Scientist: The starting design is a 63-residue minibinder against the C-terminal domain of rat glutathione S-transferase alpha-5.

Target sequence: DMKERALIDMYAEGVADLELMVLYYPYMPPGEKEASLAKIKDKARNRYFPAYEKVLKSHGQDYLVGNKLSRADVSLVELLYHVEEMDPGIVDNFPLLKALRTRVSNLPTVKKFLQPGSQRKPF

Starting binder: MTYEEILDDLIDRFMKMYSLTYDLLENDPSVEWGDEKEIVRRDYPRLEKLAAKILKRIEKQNQ

Co-folded model of the target and the binder:
Amino acid sequence: DMKERALIDMYAEGVADLELMVLYYPYMPPGEKEASLAKIKDKARNRYFPAYEKVLKSHGQDYLVGNKLSRADVSLVELLYHVEEMDPGIVDNFPLLKALRTRVSNLPTVKKFLQPGSQRKPF
Amino acid sequence: MTYEEILDDLIDRFMKMYSLTYDLLENDPSVEWGDEKEIVRRDYPRLEKLAAKILKRIEKQNQ
Repeated sequence: DMKERALIDMYAEGVADLELMVLYYPYMPPGEKEASLAKIKDKARNRYFPAYEKVLKSHGQDYLVGNKLSRADVSLVELLYHVEEMDPGIVDNFPLLKALRTRVSNLPTVKKFLQPGSQRKPF
Repeated sequence: MTYEEILDDLIDRFMKMYSLTYDLLENDPSVEWGDEKEIVRRDYPRLEKLAAKILKRIEKQNQ
């Protein structure tokens, strides 16, 4: 559990690294926004998503850590939602991430939360 | 804009980004993760640094 806790924290930290760039994006000057968006999409496509895809591929299990749902999975799936708003279709390049997104999105609690009129607010 | 206004915006949007995470924290006690304070403690200094960076950027834009 200490090893699993450390992996959960590490993977969630990686998600947060990219999400902070997404938080900063609206404050970019108009002339810099296109380049900033391209950088976010490039990092997702070429660094972050391949790394998480590799983790899932390495053990062949349904979730990032311990063959069970954790904070790391939920935070990664939330990141996938946000990046897909910027770059529709990006997750199609990562079949294991796509399966994870579907798996988490179809949990009864998550389906209820994602329905129109829920507490979920657009980014 | 003041630092505090920027930081409040970042906190609000950060919580919206993780709204599913926080919903599961409230409704699924079997998921192993820290409490809400621990999550904020880990990420709050990052938001403070980002708010300061944004303020500097805005001040530079207004030159």

How does it sit?

Colleague: Every structure and binding outcome here comes from prediction, and none from measurement. Two binder helices lie against the target. The binder's Met17, Leu50 and Ile54 cover a patch that includes target Leu20, Leu23, Tyr24 and Tyr27. The binder's own Leu20 rests against target Val74, Val110 and Phe113, while its backbone at positions 19 to 21 hydrogen-bonds to target Glu78.

Scientist: Does the binder substitution L20F leave binding unchanged?

Colleague: Yes, predicted binding is about the same. Phenylalanine keeps leucine's hydrophobic partners and adds target Val77, but loses the backbone hydrogen bond to target Glu78. The site seems to accept extra bulk without rewarding it. The starting design remains the current lead.

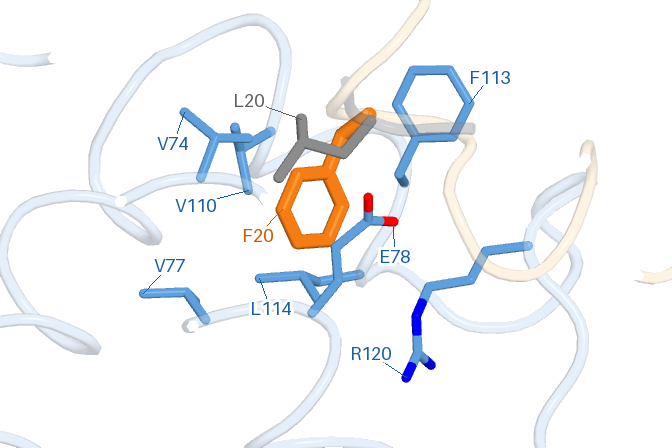
L20F, with the old side chain gray, the new one orange, and target residues including Val77, Glu78 and Phe113 blue. Only one of the repeated predictions is pictured each time, with dashes for its possible hydrogen bonds; some don't hold up in repeat predictions, and the text doesn't count them.

Scientist: What does I6Y+L50V+R57V do to the interaction?

Colleague: It is predicted to loosen it, and no reliable pose emerges. Binder Leu50 and Arg57 normally both engage target Tyr24, while Ile6 grazes target Tyr27. The valines may be too short, but no single substitution can be blamed.

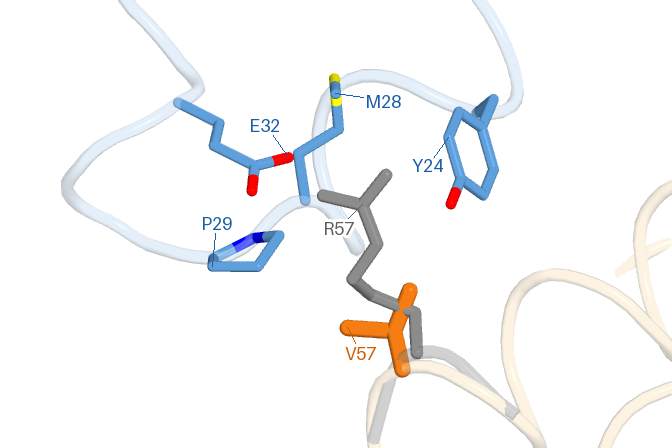
R57V with target Tyr24, Met28, Pro29 and Glu32.

Scientist: How's binding affected by D9A?

Colleague: It isn't, really, in the prediction. Alanine gives up aspartate's hydrogen bond to target Tyr27 and only brushes the ring, so that bond looks dispensable here.

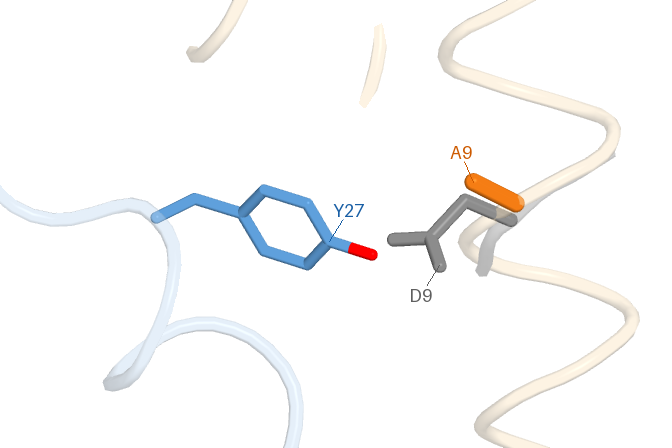
D9A with target Tyr27.

Scientist: Is the R13W+F14Y+R57Q mutant worth pursuing?

Colleague: No, it is expected to bind worse, and its placement is uncertain. In the current lead, Arg13 and Phe14 both lie against target Leu23, with Arg13 also hydrogen-bonding to its backbone. Larger rings may fit poorly there, though losing binder Arg57 could contribute.

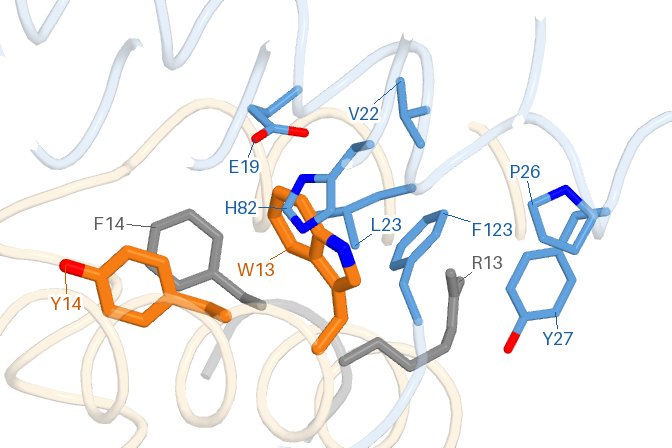
R13W+F14Y laid onto the earlier design's pose, with target Leu23, Pro26 and Tyr27.

Scientist: Is it correct to say that R57L outperforms the current lead?

Colleague: Correct; it is predicted to bind better and becomes the current lead. Arginine's hydrogen bond to target Tyr24 and salt bridge to target Glu32 give way to leucine packing against target Tyr24, Tyr27 and Met28. A nonpolar side chain probably suits this aromatic patch, and leucine has less flexibility to lose on binding. Binder Glu32 also gains a backbone hydrogen bond with target Leu69.

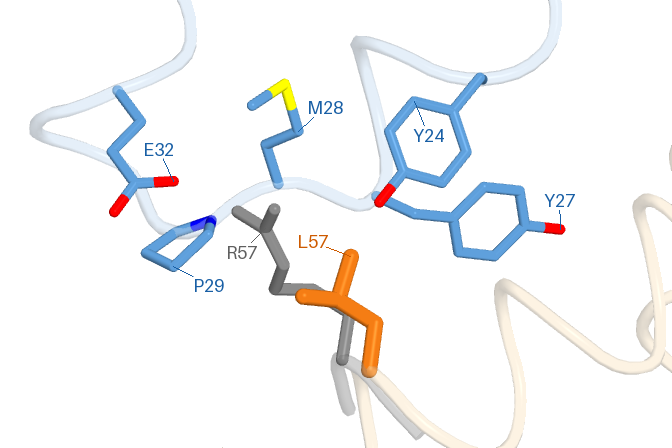
R57L with target Tyr24, Tyr27, Met28 and Glu32.

Scientist: Does I54Y leave binding unchanged?

Colleague: No, predicted binding drops sharply. Tyrosine touches target Tyr24 and Tyr27 just as isoleucine does, but binder Met1 loses target Tyr27 and binder Leu50 loses target Leu23. The larger ring may disturb the surrounding fit.

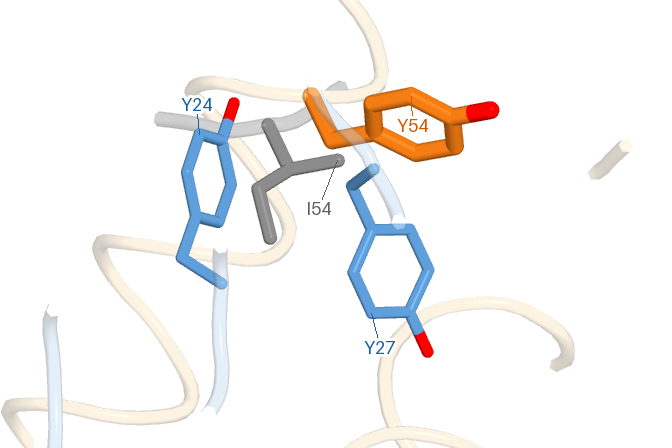
I54Y with target Tyr24 and Tyr27.

Scientist: Say what K53D does to the interaction.

Colleague: Nothing notable; the modelled interaction holds. Lysine leans on target Tyr24, whereas aspartate finds no lasting partner, which suggests that this contact contributes little. The current lead keeps its lysine.

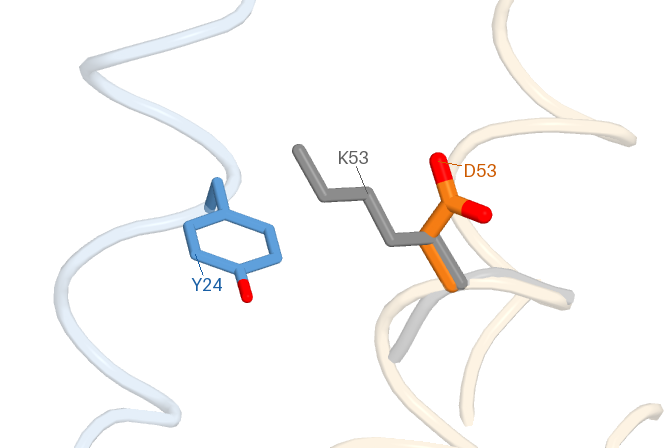
K53D with target Tyr24.

Scientist: How's binding affected by D9V?

Colleague: Negatively, the prediction says. The hydrogen bond to target Tyr27 disappears, but alanine loses it harmlessly in the starting design. Valine's branched side chain, less comfortable in a helix, may be the difference. Binder Met1 and Ile58 also lose contact with that tyrosine.

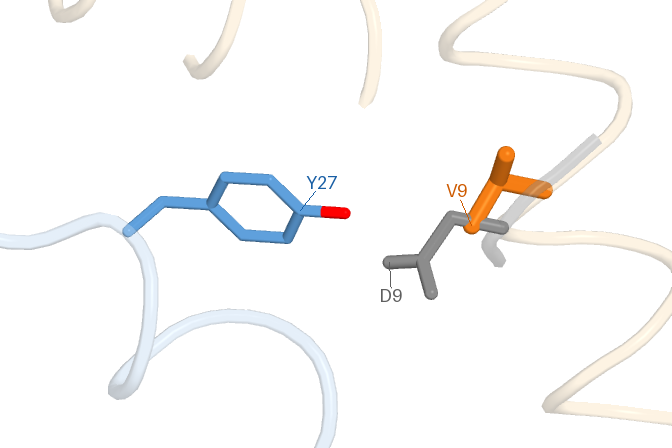
D9V with target Tyr27.

Scientist: Is D9V+R13V+W33L worth pursuing?

Colleague: No, it is predicted to bind far worse, with no dependable pose. Besides the unfavorable D9V, it replaces binder Arg13, which holds target Leu23, and binder Trp33, which lies against target Arg71. Their separate costs are unclear.

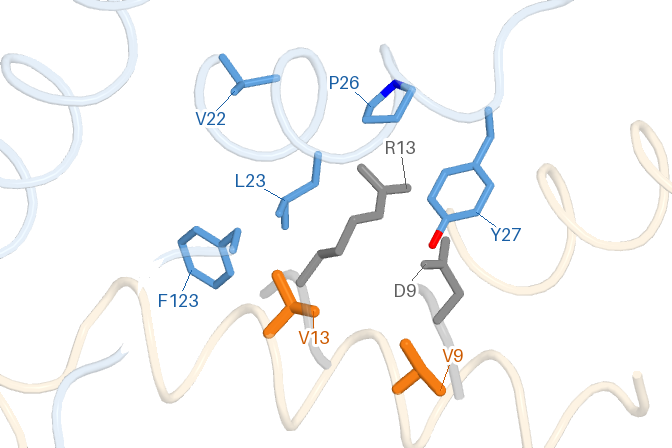
R13V+D9V with target Leu23, Pro26 and Tyr27.

Scientist: Is it correct that W33E outperforms the current lead?

Colleague: No, it underperforms in the prediction. This loop tryptophan meets target Arg71 through packing and a backbone hydrogen bond, and glutamate keeps neither. A broad ring apparently serves that arginine better than an opposite charge does.

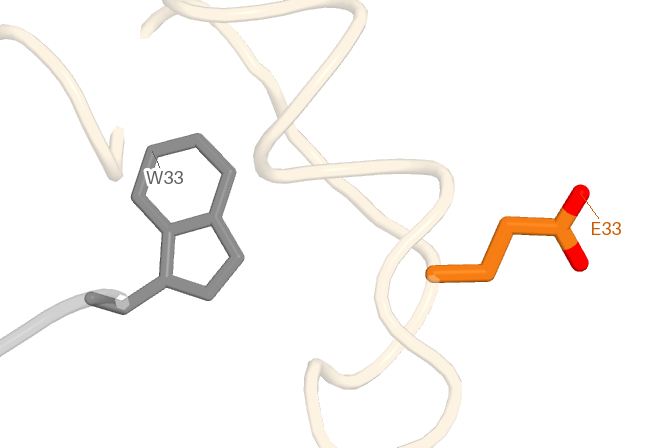
W33E, with the old binder laid onto the new pose and no target residue close enough to draw.

Scientist: Does Y18A+L25M+E36P leave binding unchanged?

Colleague: No, predicted binding goes up, and all three join the current lead. Binder Tyr18 sits against target Glu19 and Ser75, while alanine merely grazes target Glu78. Binder positions 25 and 36 have no stable target contact before or after. Removing bulk might ease the fit, or proline might steady the start of the second helix, but the credit can't be assigned.

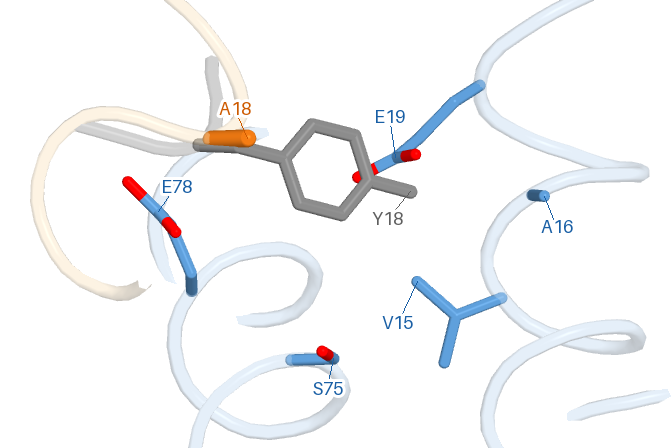
Y18A with target Glu19, Ser75 and Glu78.

Scientist: What does I54Y do to the interaction in this background?

Colleague: It greatly loosens the modelled interaction. Tyrosine still reaches target Tyr24 and Tyr27, but binder Leu57 loses both. Two backgrounds now suggest that a large ring here crowds its neighbors.

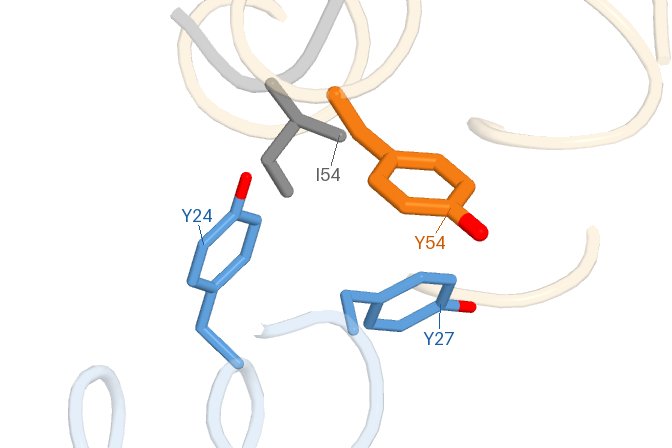
I54Y with target Tyr24 and Tyr27.

Scientist: How's binding affected by I6T+G34Q+L50F?

Colleague: Very negatively, by prediction, and the pose is unresolved. Binder Ile6 and Gly34 only skim the target, whereas Leu50 nestles against target Leu20 and Tyr24. Phenylalanine could overfill that space, though losing a flexible loop glycine could also hurt.

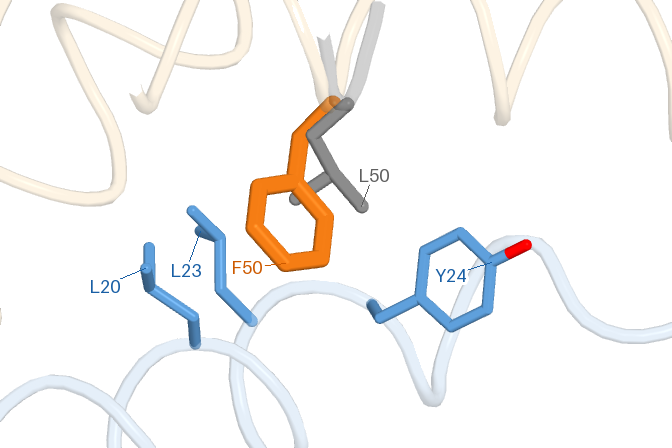
L50F with target Leu20, Leu23 and Tyr24.

Scientist: Is the R13Y mutant worth pursuing?

Colleague: No, it is expected to bind far worse and cannot be placed reliably. This isolates binder Arg13, which lies along target Leu23 and hydrogen-bonds to its backbone. A rigid tyrosine probably cannot reproduce that combination.

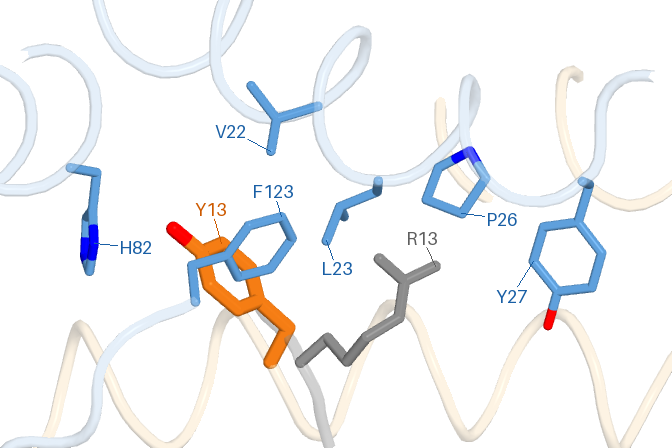
R13Y laid onto the earlier design's pose, with target Leu23, Pro26 and Phe123.

Scientist: Is it correct that D35N+R42K outperforms the current lead?

Colleague: Correct; predicted binding improves, and both are carried forward. Binder Arg42 touches target Glu13 but sits near the like charge of target Arg71, while lysine instead forms a salt bridge with target Asp9. Binder Asp35 grazes target Arg5, and asparagine has no regular partner. Either substitution could be responsible.

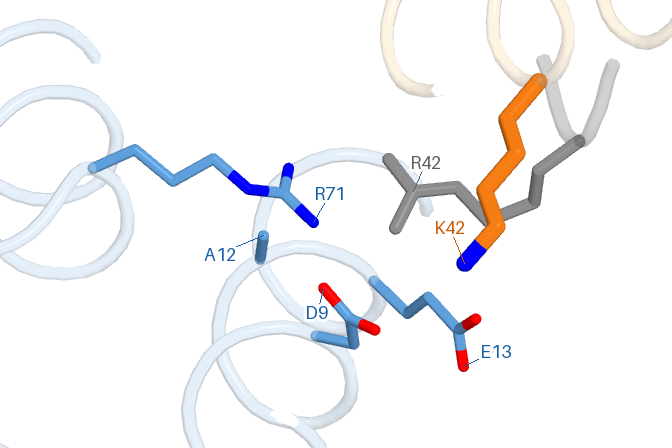
R42K with target Asp9, Glu13 and Arg71.

Scientist: Does the reversal, K42R, leave binding unchanged?

Colleague: Yes, computed binding is about the same. Arginine now also pairs with target Asp9, despite nearby target Arg71. That hints that the preceding gain owes more to D35N than to lysine. The current lead keeps Lys42.

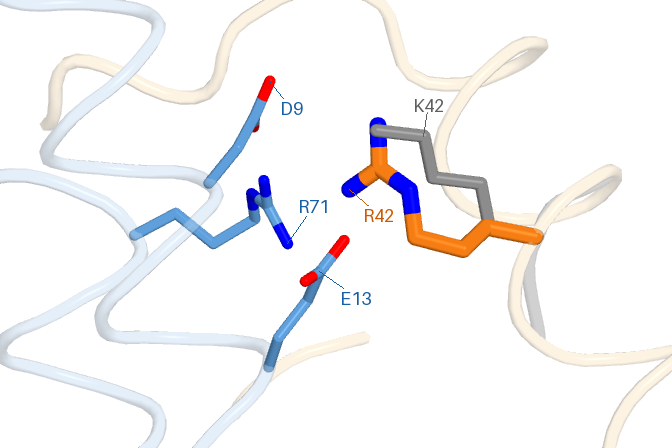
K42R with target Asp9, Glu13 and Arg71.

Scientist: Say what P45E does to the interaction.

Colleague: It is predicted to tighten it greatly, and this mutant becomes the current lead. Neither residue holds a target contact, so direct contacts don't explain it. Proline disrupts helical hydrogen bonding, and replacing it may let the second helix sit better. Binder Arg46 gains packing against target Ala16, as does binder Val31 against target Val74.

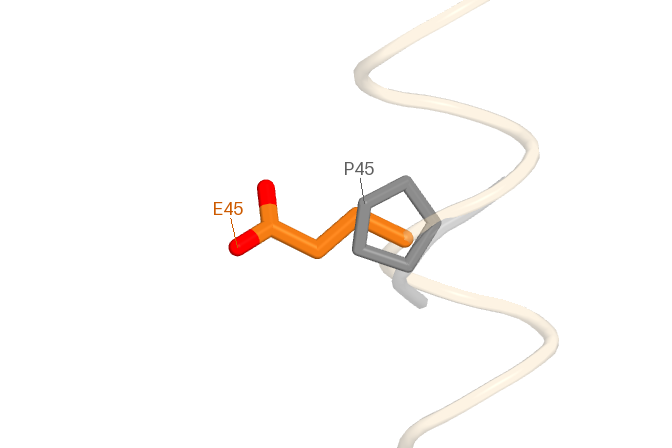
P45E, with no target residue close enough to draw.

Scientist: Is it correct that L20M+V31I outperforms the current lead?

Colleague: No, predicted performance is on par, so neither is kept. Methionine retains leucine's contacts with target Glu78, Tyr81, Val110 and Phe113, and isoleucine retains valine's with target Leu69, Ser70 and Val74. Both sites seem to tolerate similar hydrophobic residues.

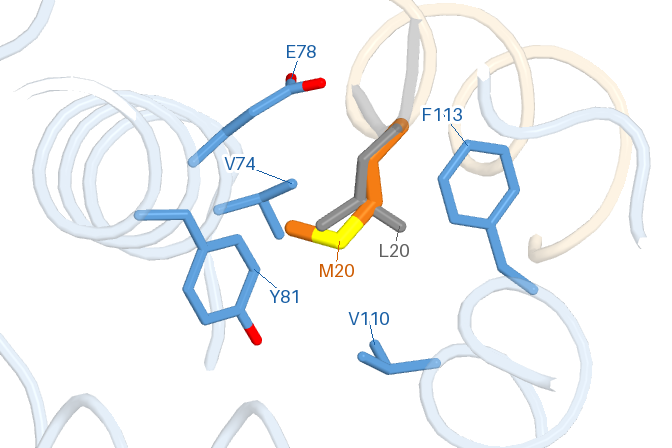
L20M with target Glu78, Tyr81, Val110 and Phe113.

Scientist: Which design comes out best overall?

Colleague: The one carrying Y18A+L25M+D35N+E36P+R42K+P45E+R57L. It is predicted to bind far better than the start, with a confidently modelled interface.

Its sequence: MTYEEILDDLIDRFMKMASLTYDLMENDPSVEWGNPKEIVRKDYERLEKLAAKILKLIEKQNQ

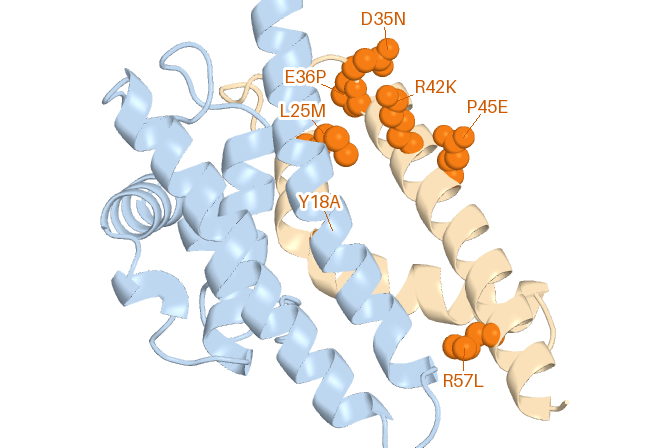
The final complex, with the target pale blue, the binder pale orange, and side chains that differ from the start as orange spheres.

Scientist: What does this target want from a binder?

Colleague: The predictions favor medium-sized aliphatic side chains, binder Leu50, Ile54 and Leu57, over the patch around target Tyr24 and Tyr27. They favor binder Arg13 at target Leu23, alongside binder Phe14 and Met17. Binder position 20 takes a hydrophobic residue against target Val110 and Phe113, with the adjoining backbone bonded to target Glu78, and binder Trp33 supplies a ring for target Arg71. Binder position 42 accepts lysine or arginine near target Asp9.

They disfavor tyrosine at binder positions 13 and 54, valine at 9 and glutamate at 33. Away from direct contact, they strongly prefer glutamate to proline at binder position 45, probably because the contact residues need a regular helix beneath them.